# Reading a minibinder's interface with pantothenate kinase

The target is pantothenate kinase from an unclassified Marinobacterium, possibly a single domain of it: MISKQVQHLLSWLTNYHQLGTRVVIAVVGPPGAGKSTFSEELVDTYNNTKGDGQAAVIPMDGFHLTNEILVERGRLDRKGAPDTFDVQGLISLVRRIKQADADVRYPIFDRSIEASHIDAGLLPKGCEVVVVEGNYLLLDEAPWSELAPYFDLTVFTSPTFEELERRLIQRWLDHGYTQQQAEQKAWKNDLPNAKTVVERSRKADLVFDQD

The starting binder has 94 residues: MLEEVFYRALKEAGFSDEAWEKLARNPGSLYFGIRGAEFFGSEEAVRAARRSSDPFEQFAANSVAWLIENGVPAELLFSPELLEELRRYREERR

Backbone model:
């Protein structure tokens, strides 16, 4: 069963796509909001209708700064915060995606080594709909705000902070941390990042509340 | 919701819906203020944490102070009855 939010966005795409150009969509929300699940459902549904390879998801997480850089900056304990990403690299990538004139390679984050594989992802020239998903794509401050011209449609989704905290704790538990450790990671890092996203992002074109 | 427990306590103490709406427009600050009050347990602990060199303690303490600056009485916010109700709510939802 396709979610009502995905069906709504597909209706938008049908009307917008009549212009005959690549659509670049930003899917934004705090950590734990379910951006990846939403983005994958949208892309899968579009491709089932339009043919394989017509839509793709590009996650921001390939642009994490390396742990070595974060250690040098004293920021490893805040990995995932806005200043812990290669934002200039992301801006360059999204610009090339919007140009839609060539195949585009992009980094893919590999959690098993906590590092990105440079050029591991491939976006074909013919891809009609590109979903860029990430926490800070609508952050209303430099350098993140430089992304704004490249998005044709912006989507924001978040549950309540209580639900975010529950999901974030569960995620850390699923990765083998104790209850106390999971709570500390969510409380001291993930939730401050979530507050930044919710309160300092510019308004999206579409906002999907979660219950 | 944690915010609903807090809302009921404020309404019982005479807090207006208009004042609540101002808090609720900032859901992150509201959530962290409530959770911070539970975390610190007293106004004295909040004042100490605001002077801490730990950036997270400063962040959390400032969120609690934000509630007080926006009209939540400190004696209500740190009342044993409210803090225990908030703690009980969260424990039941784990």
């Amino acid at each position: 069963m396709i979610s009502k939010q995905v069906q709504h966005l597909l209706s938008w795409l049908t009307n917008y796509h009549q212009l005959g150009t690549r659509v670049v969509i930003a899917v934004v929300g705090p950590p734990g909001a379910g951006k990846s699940t939403f983005s994958e459902e949208l892309v899968d549904t579009y491709n089932n209708t339009k043919g394989d390879g017509q839509a793709a998801v590009i996650p921001m997480d390939g642009f994490h700064l390396t742990n070595e850089i974060l250690v040098e900056r004293g920021r490893l304990d805040r990995k995932g915060a806005p200043d812990t990403f290669d934002v200039q690299g992301l801006i360059s990538l999204v610009r090339r995606i919007k140009q839609a004139d060539a195949d585009v390679r992009y980094p893919i984050f590999d959690r098993s080594i906590e590092a990105s594989h440079i050029d591991a992802g491939l976006l074909p020239k013919g891809c009609e709909v590109v979903v860029v998903e990430g926490n800070y794509l609508l952050l209303d401050e430099a350098p993140w705000s430089e992304l704004a011209p490249y998005f044709d449609l912006t989507v924001f989704t978040s549950p309540t902070f209580e639900e975010l905290e529950r999901r974030l704790i569960q995620r850390w538990l699923d990765h083998g941390y104790t209850q106390q450790q999971a709570e500390q990671k969510a409380w001291k890092n993930d939730l401050p990042n979530a507050k930044t996203v919710v309160e300092r992002s510019r308004k999206a074109d579409l906002v999907f509340d979660q219950d | 919701m944690l915010e609903e427990v807090f809302y009921r306590a404020l309404k019982e103490a005479g807090f207006s819906d208009e004042a609540w709406e101002k808090l609720a427009r900032n859901p992150g600050s509201l959530y962290f203020g409530i959770r911070g009050a539970e975390f610190f347990g007293s106004e004295e602990a909040v004042r100490a944490a605001r002077r801490s060199s730990d950036p997270f303690e400063q962040f959390a303490a400032n969120s609690v102070a934000w509630l007080i600056e926006n009209g939540v009485p400190a004696e209500l916010l740190f009342s044993p009855e409210l803090l225990e109700e908030l703690r009980r709510y969260r424990e039941e939802r784990r």

The site is largely helical. It includes the target's nonpolar F161, W187, L191 and P192, its acidic E162, E165, E183 and E199, and its basic K188 and K195. Binder helix 3 spans the site, with Y31 against F161, F32 against W187 and L191, R35 paired with E165, and G28 and S29 hydrogen-bonded to E199. From helix 5, F56 and F59 lean on the stretch from W187 to K195, while L2 and Y89 hydrogen-bond to E162.

Every structure and binding verdict here comes from computation, with no experimental measurement behind it. Each mutant is compared with its parent, the best design up to that point. Mutations are always in the binder, and residues numbered above 94 always belong to the target.

## 1. A13R+F56V

Is A13R+F56V predicted to bind more tightly, more loosely or the same? More tightly, and it becomes the parent.

Position 13, in helix 1, makes no steady target contact as either alanine or arginine. In helix 5, F56 lies against W187, K188 and P192, and the smaller valine keeps W187 and K188 while giving up P192. A compact side chain may seat more easily here, but the paired mutations leave the credit unassigned.

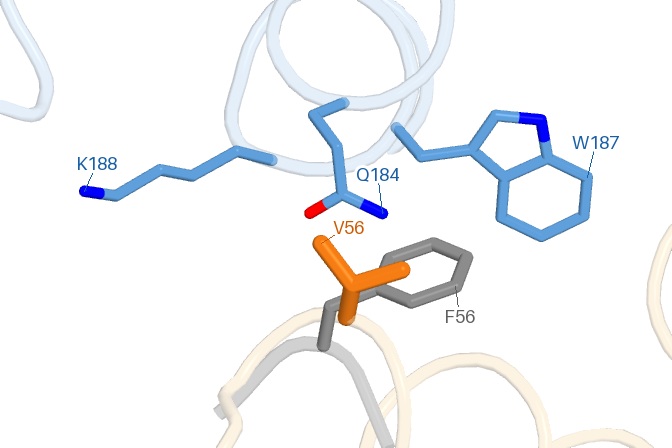
F56V near target Q184, W187 and K188, with the old binder laid onto the new pose, the old side chain gray, the new one orange and target residues blue. The close-ups each come from a single predicted structure, whose polar contacts are dashed; the text counts only contacts that most of the models share.

## 2. G28I+Y31H

Does G28I+Y31H reduce binding to the target? Yes, predicted binding falls, and the parent stays.

Both positions are in helix 3. The G28 backbone hydrogen-bonds to E199, while Y31 rests on F161 and E162 and hydrogen-bonds to E165. The mutant docks differently, with I28 against target V23, D152 and L153, and H31 touching target Y16 and bonding to the backbone of target W12. Isoleucine may crowd a close approach, or histidine may be too short to replace tyrosine.

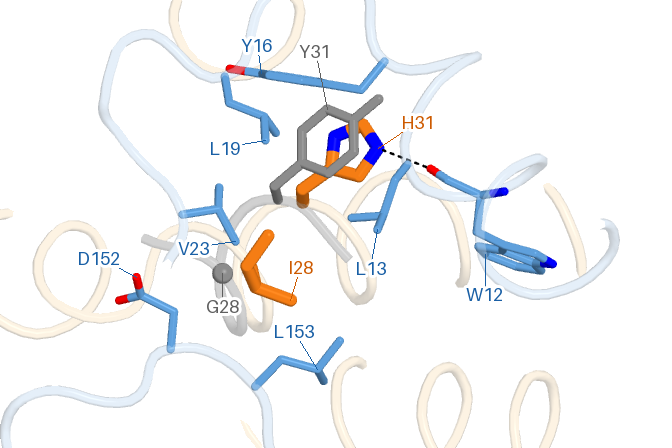
G28I+Y31H near target W12, Y16, V23, D152 and L153, with the old binder laid onto the new pose.

## 3. R93K

Does R93K enhance binding? No, predicted binding is essentially unaltered, so the parent is kept.

In the parent, R93 reaches from the C-terminal tail to form a salt bridge with E162. Lysine keeps the positive charge but only grazes that glutamate. The bridge apparently contributes little, as is common for exposed ion pairs on flexible ends.

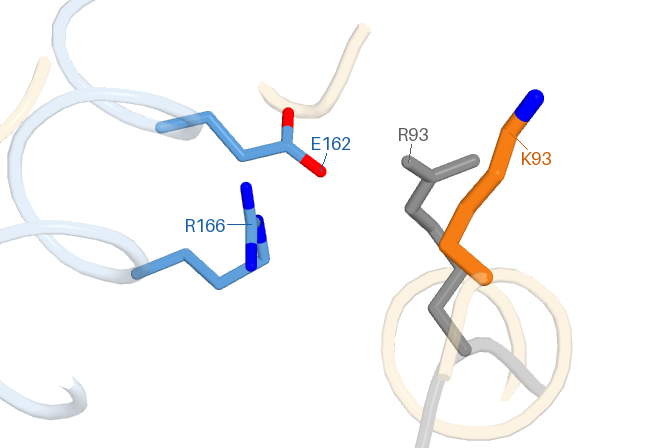
R93K beside target E162 and R166.

## 4. N26K+R93Y

Is N26K+R93Y harmful or helpful? Neither, by prediction, and it is not carried forward.

N26, in the loop before helix 3, only brushes E199, whereas lysine settles against it. Y93 gives up the E162 salt bridge for a faint touch on R166. A gain could be cancelling a loss, but R93K already suggests that the bridge is dispensable.

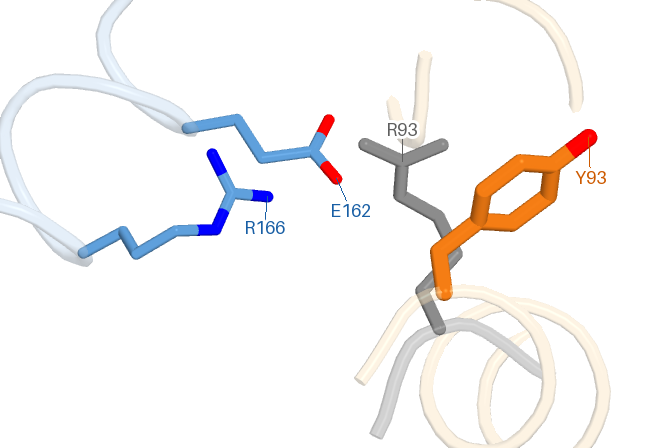
R93Y beside target E162 and R166.

## 5. L2W+N26Q

Is it true that L2W+N26Q would impair recognition of the target? True, predicted recognition suffers badly, and the parent stays.

L2, at the start of helix 1, hydrogen-bonds to E162 through its backbone, but tryptophan scarcely reaches that residue. Binder Y89 also loses its hydrogen bond and packing there, and binder E3 no longer sits near this like charge. Q26 rests on E199, much as the tolerated lysine does. The bulky indole is therefore the likelier culprit, perhaps displacing the groups around E162.

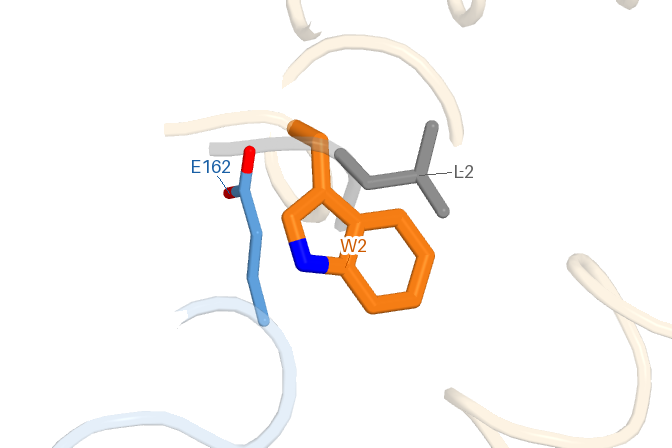
L2W beside target E162.

## 6. L2F+R35E

Is L2F+R35E a stronger or weaker binder than the parent? Far weaker, by prediction, so it is dropped.

R35, in helix 3, forms a salt bridge with E165 and lies against W187. Glutamate would put a negative charge beside E165 instead. The binder adopts another pose, with E35 on target W12, and F2 has neither the E162 bond nor any steady target contact. Charge reversal and added bulk are both plausible causes.

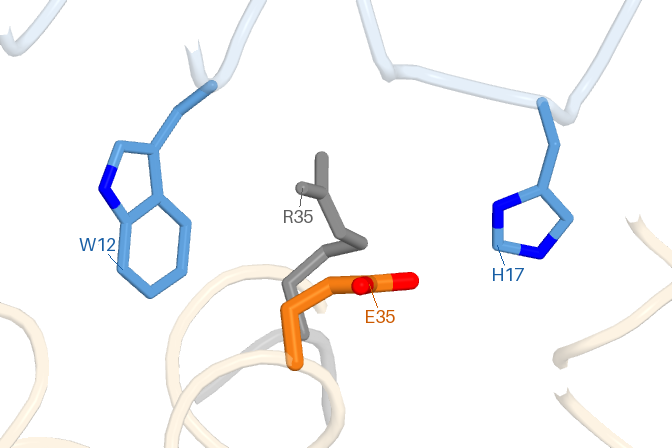
R35E near target W12 and H17, with the old binder laid onto the new pose.

## 7. R35F

What is the verdict on R35F: tighter, looser or the same? Looser in the model, and the parent stands.

Phenylalanine could in principle pack on W187, but it cannot pair with E165. The binder again docks differently, leaving F35 in glancing contact with target W12. This single mutation suggests that arginine's charge and reach help hold the original pose.

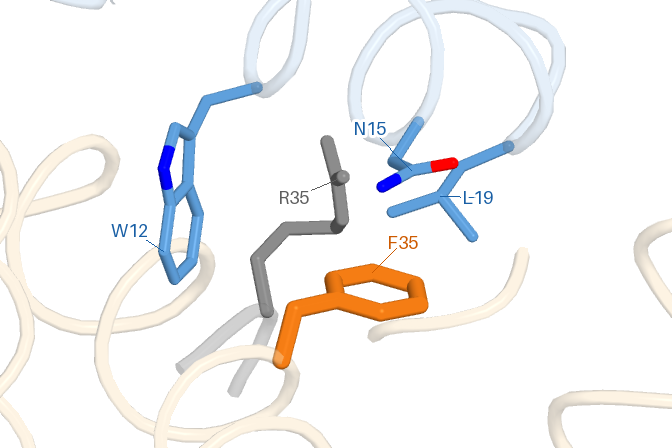
R35F near target W12, N15 and L19, with the old binder laid onto the new pose.

## 8. A45E

Does A45E reduce binding to the target? No, predicted binding increases, and this mutant is the new parent.

Position 45, in helix 4, has no steady target contact before or after. Elsewhere, binder F39 and A60 now meet W187, and V56 meets Q184. The effect appears indirect, perhaps a small adjustment of the helices around W187, though the contacts do not show how glutamate brings it about.

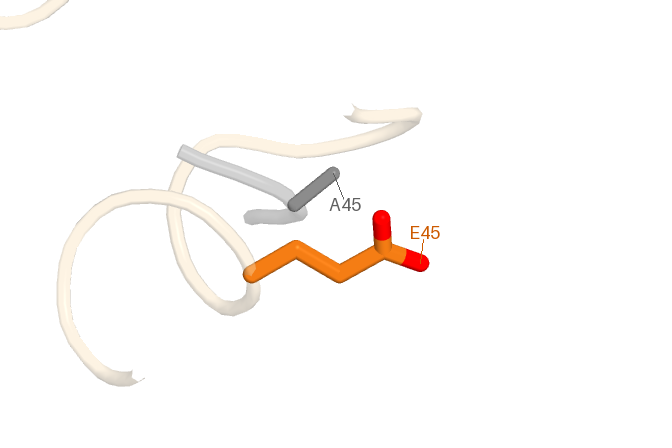
A45E, with no target residue close enough to be drawn.

## 9. F32Y+F59M

Does F32Y+F59M enhance binding? No, it sharply reduces predicted binding and is discarded.

In the parent, F32 sits among F161, W187, L191 and K195, while F59 covers W187, P192 and K195. The mutations add a polar hydroxyl to one ring and replace the other with a flexible chain. The mutant cannot be placed reliably on the target, so its contacts cannot apportion the blame.

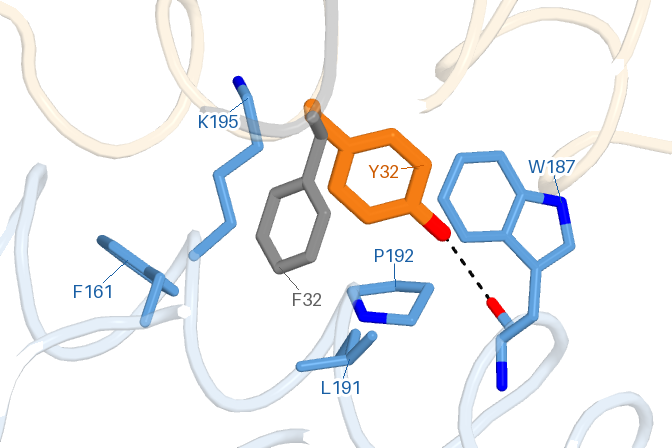
F32Y with target F161, W187, L191, P192 and K195.

## 10. L2I+F32L

Is L2I+F32L harmful or helpful? Neither, apparently: predicted binding holds level, and the parent is retained.

I2 preserves the backbone bond to E162, and L32 keeps all of phenylalanine's partners. Binder R35 adds packing on E165 and a salt bridge with E183, without a net benefit. Position 32 seems not to need an aromatic ring, and position 2 accepts a leucine-sized substitute.

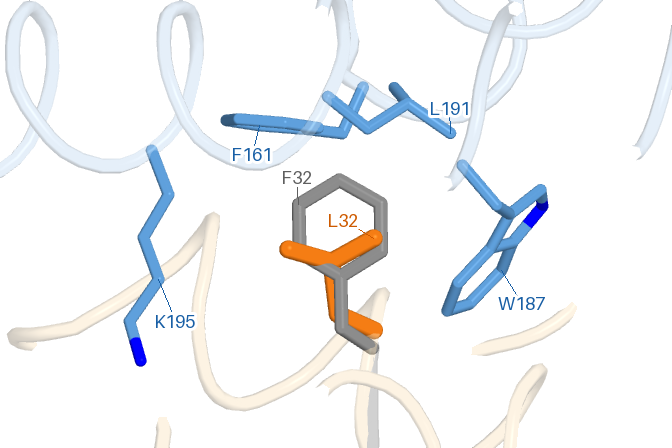
F32L among target F161, W187, L191 and K195.

## 11. S29R+F59Q

Would S29R+F59Q impair recognition of the target? Yes, severely according to the prediction, so the parent stays.

S29 hydrogen-bonds to E199 through both backbone and side chain. Arginine, despite its complementary charge, hardly touches E199, and the neighboring G28 bond disappears too. Q59 keeps K195 but loses W187 and P192. Binder P55 leaves K188, and V56 trades Q184 for P192 and target R78. Either the lost hydrogen bonds or the lost nonpolar cover could account for the drop.

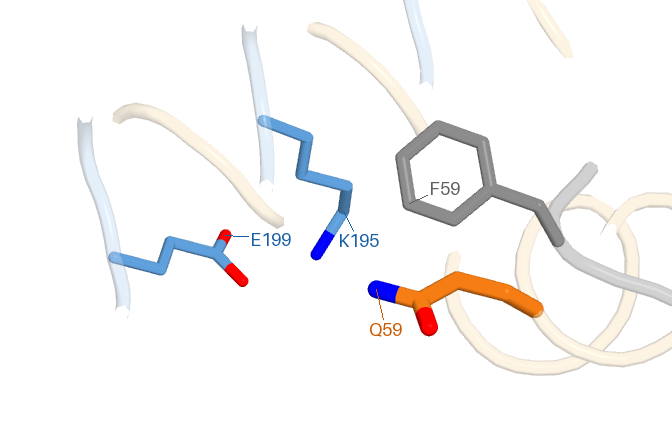
F59Q near target K195 and E199, with the old binder laid onto the new pose.

## 12. M1S+F59R

Is M1S+F59R stronger or weaker than the parent? Much weaker in the model, and it is set aside.

M1 only skims T160 and E162, and serine still skims E162. R59 retains P192 but loses W187 and K195, and brings its positive charge near target R78. Binder F39, P55 and V56 also lose contacts along that target helix. Since M1 does so little, the likelier cause is putting a charge where a nonpolar ring fits.

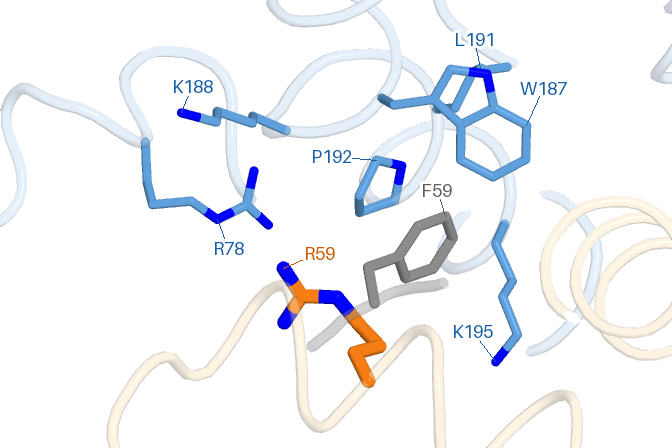
F59R among target R78, W187, K188, L191, P192 and K195.

## 13. F32Y

Does F32Y give tighter, looser or the same binding? Far looser, by prediction, leaving the parent in place.

Tyrosine touches the same F161, W187, L191 and K195 as phenylalanine, so the contacts alone do not explain the loss. Its hydroxyl probably crowds this greasy pocket or is buried without a good partner. This mutation could by itself account for much of the drop with F32Y+F59M.

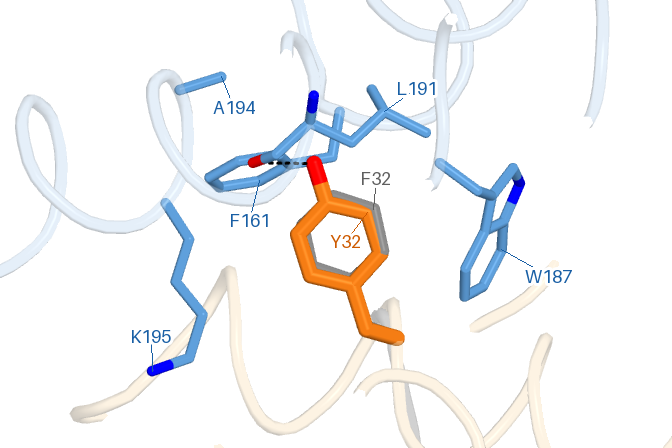
F32Y among target F161, W187, L191, A194 and K195.

## 14. V5I+F32L

Does V5I+F32L reduce binding to the target? No, it raises predicted binding and becomes the parent.

Position 5, in helix 1, has no steady target contact with either side chain. L32 again keeps the pocket contacts, while binder N26 now packs on E199 and R35 on E165. Because F32L brings no gain alongside L2I, leucine cannot simply take the credit. I5 may improve the binder's internal packing, or I2 may have masked a benefit.

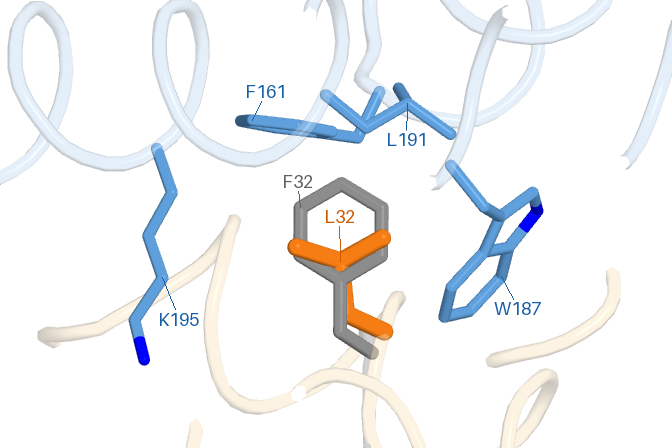
F32L among target F161, W187, L191 and K195.

## 15. L2V+P55D

Does L2V+P55D enhance binding? No, predicted binding falls steeply, and the parent is kept.

V2 loses the backbone bond to E162. P55, in helix 5, rests on K188, but aspartate makes no steady contact despite the opposite charge. The pose shifts, pulling V56 off Q184 and W187, and N26 off E199. Valine may be too small to position helix 1, or proline may be needed to shape helix 5.

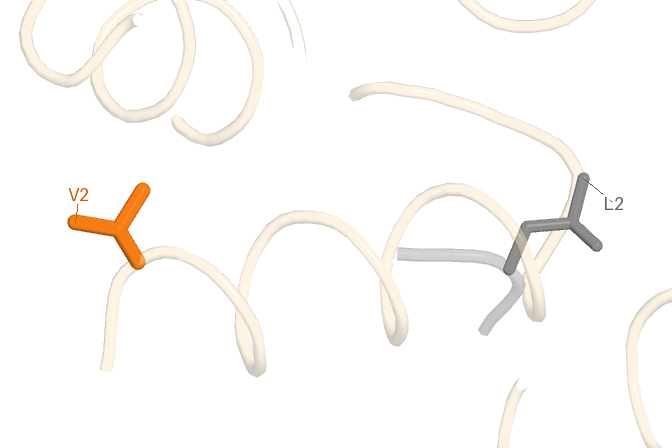
L2V with the old binder laid onto the new pose and no target residue close enough to be drawn.

## 16. N26R

Is N26R harmful or helpful? Neither, as far as the prediction shows, so the parent stays.

Asparagine already lies against E199, and arginine does the same without forming a salt bridge. As with lysine earlier, positive charge on this loop offers no evident advantage.

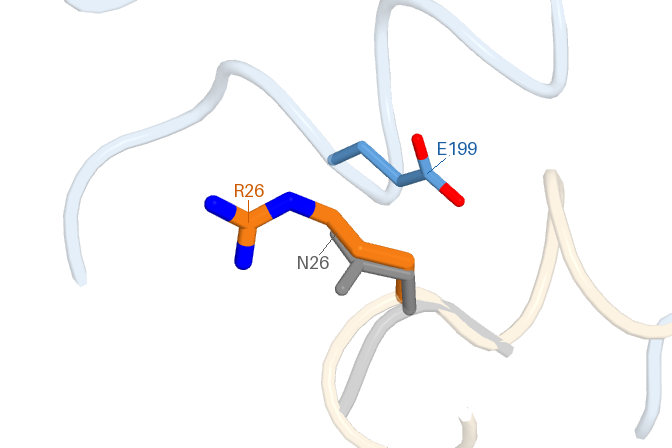
N26R beside target E199.

## What the target wants

The best design is mutant 14, which carries V5I+A13R+F32L+A45E+F56V. It has a confidently modelled interface and is predicted to bind far better than the start: MLEEIFYRALKERGFSDEAWEKLARNPGSLYLGIRGAEFFGSEEEVRAARRSSDPVEQFAANSVAWLIENGVPAELLFSPELLEELRRYREERR

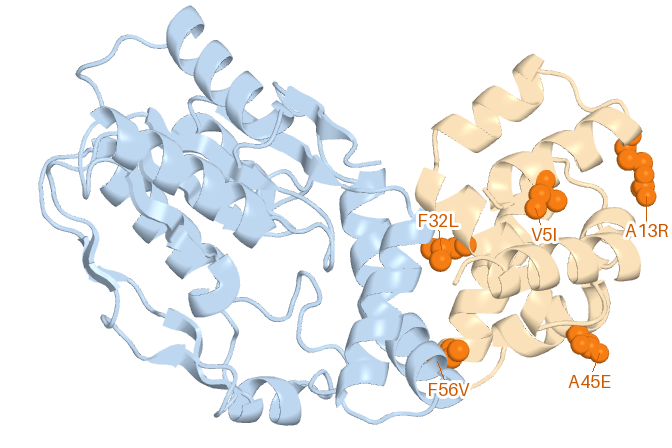
The final complex, with the target pale blue, the binder pale orange and side chains that differ from the start as orange spheres.

The predictions favor a nonpolar center over target F161, W187, L191 and P192. Binder position 32 suits leucine or phenylalanine, but not tyrosine. Position 59 appears to want phenylalanine, although every replacement comes with a second mutation. Valine suffices at 56, with F39, P55 and A60 completing the cover of W187 and K188.

Around that center, they favor keeping the binder's partners for the target's glutamates: R35 and Y31 for E165, G28 and S29 for E199, and Y89 and the backbone of position 2 for E162. Position 2 tolerates leucine or isoleucine, while mutants with an aromatic residue or valine there fare poorly. Positions 26 and 93 are permissive, and changes away from the interface can help, as A45E does.

The changes to avoid, on these predictions, are polar groups in the nonpolar center, removal of R35 and, less certainly, bulk at 28 or 29. A complementary charge alone is no reason to expect tighter binding.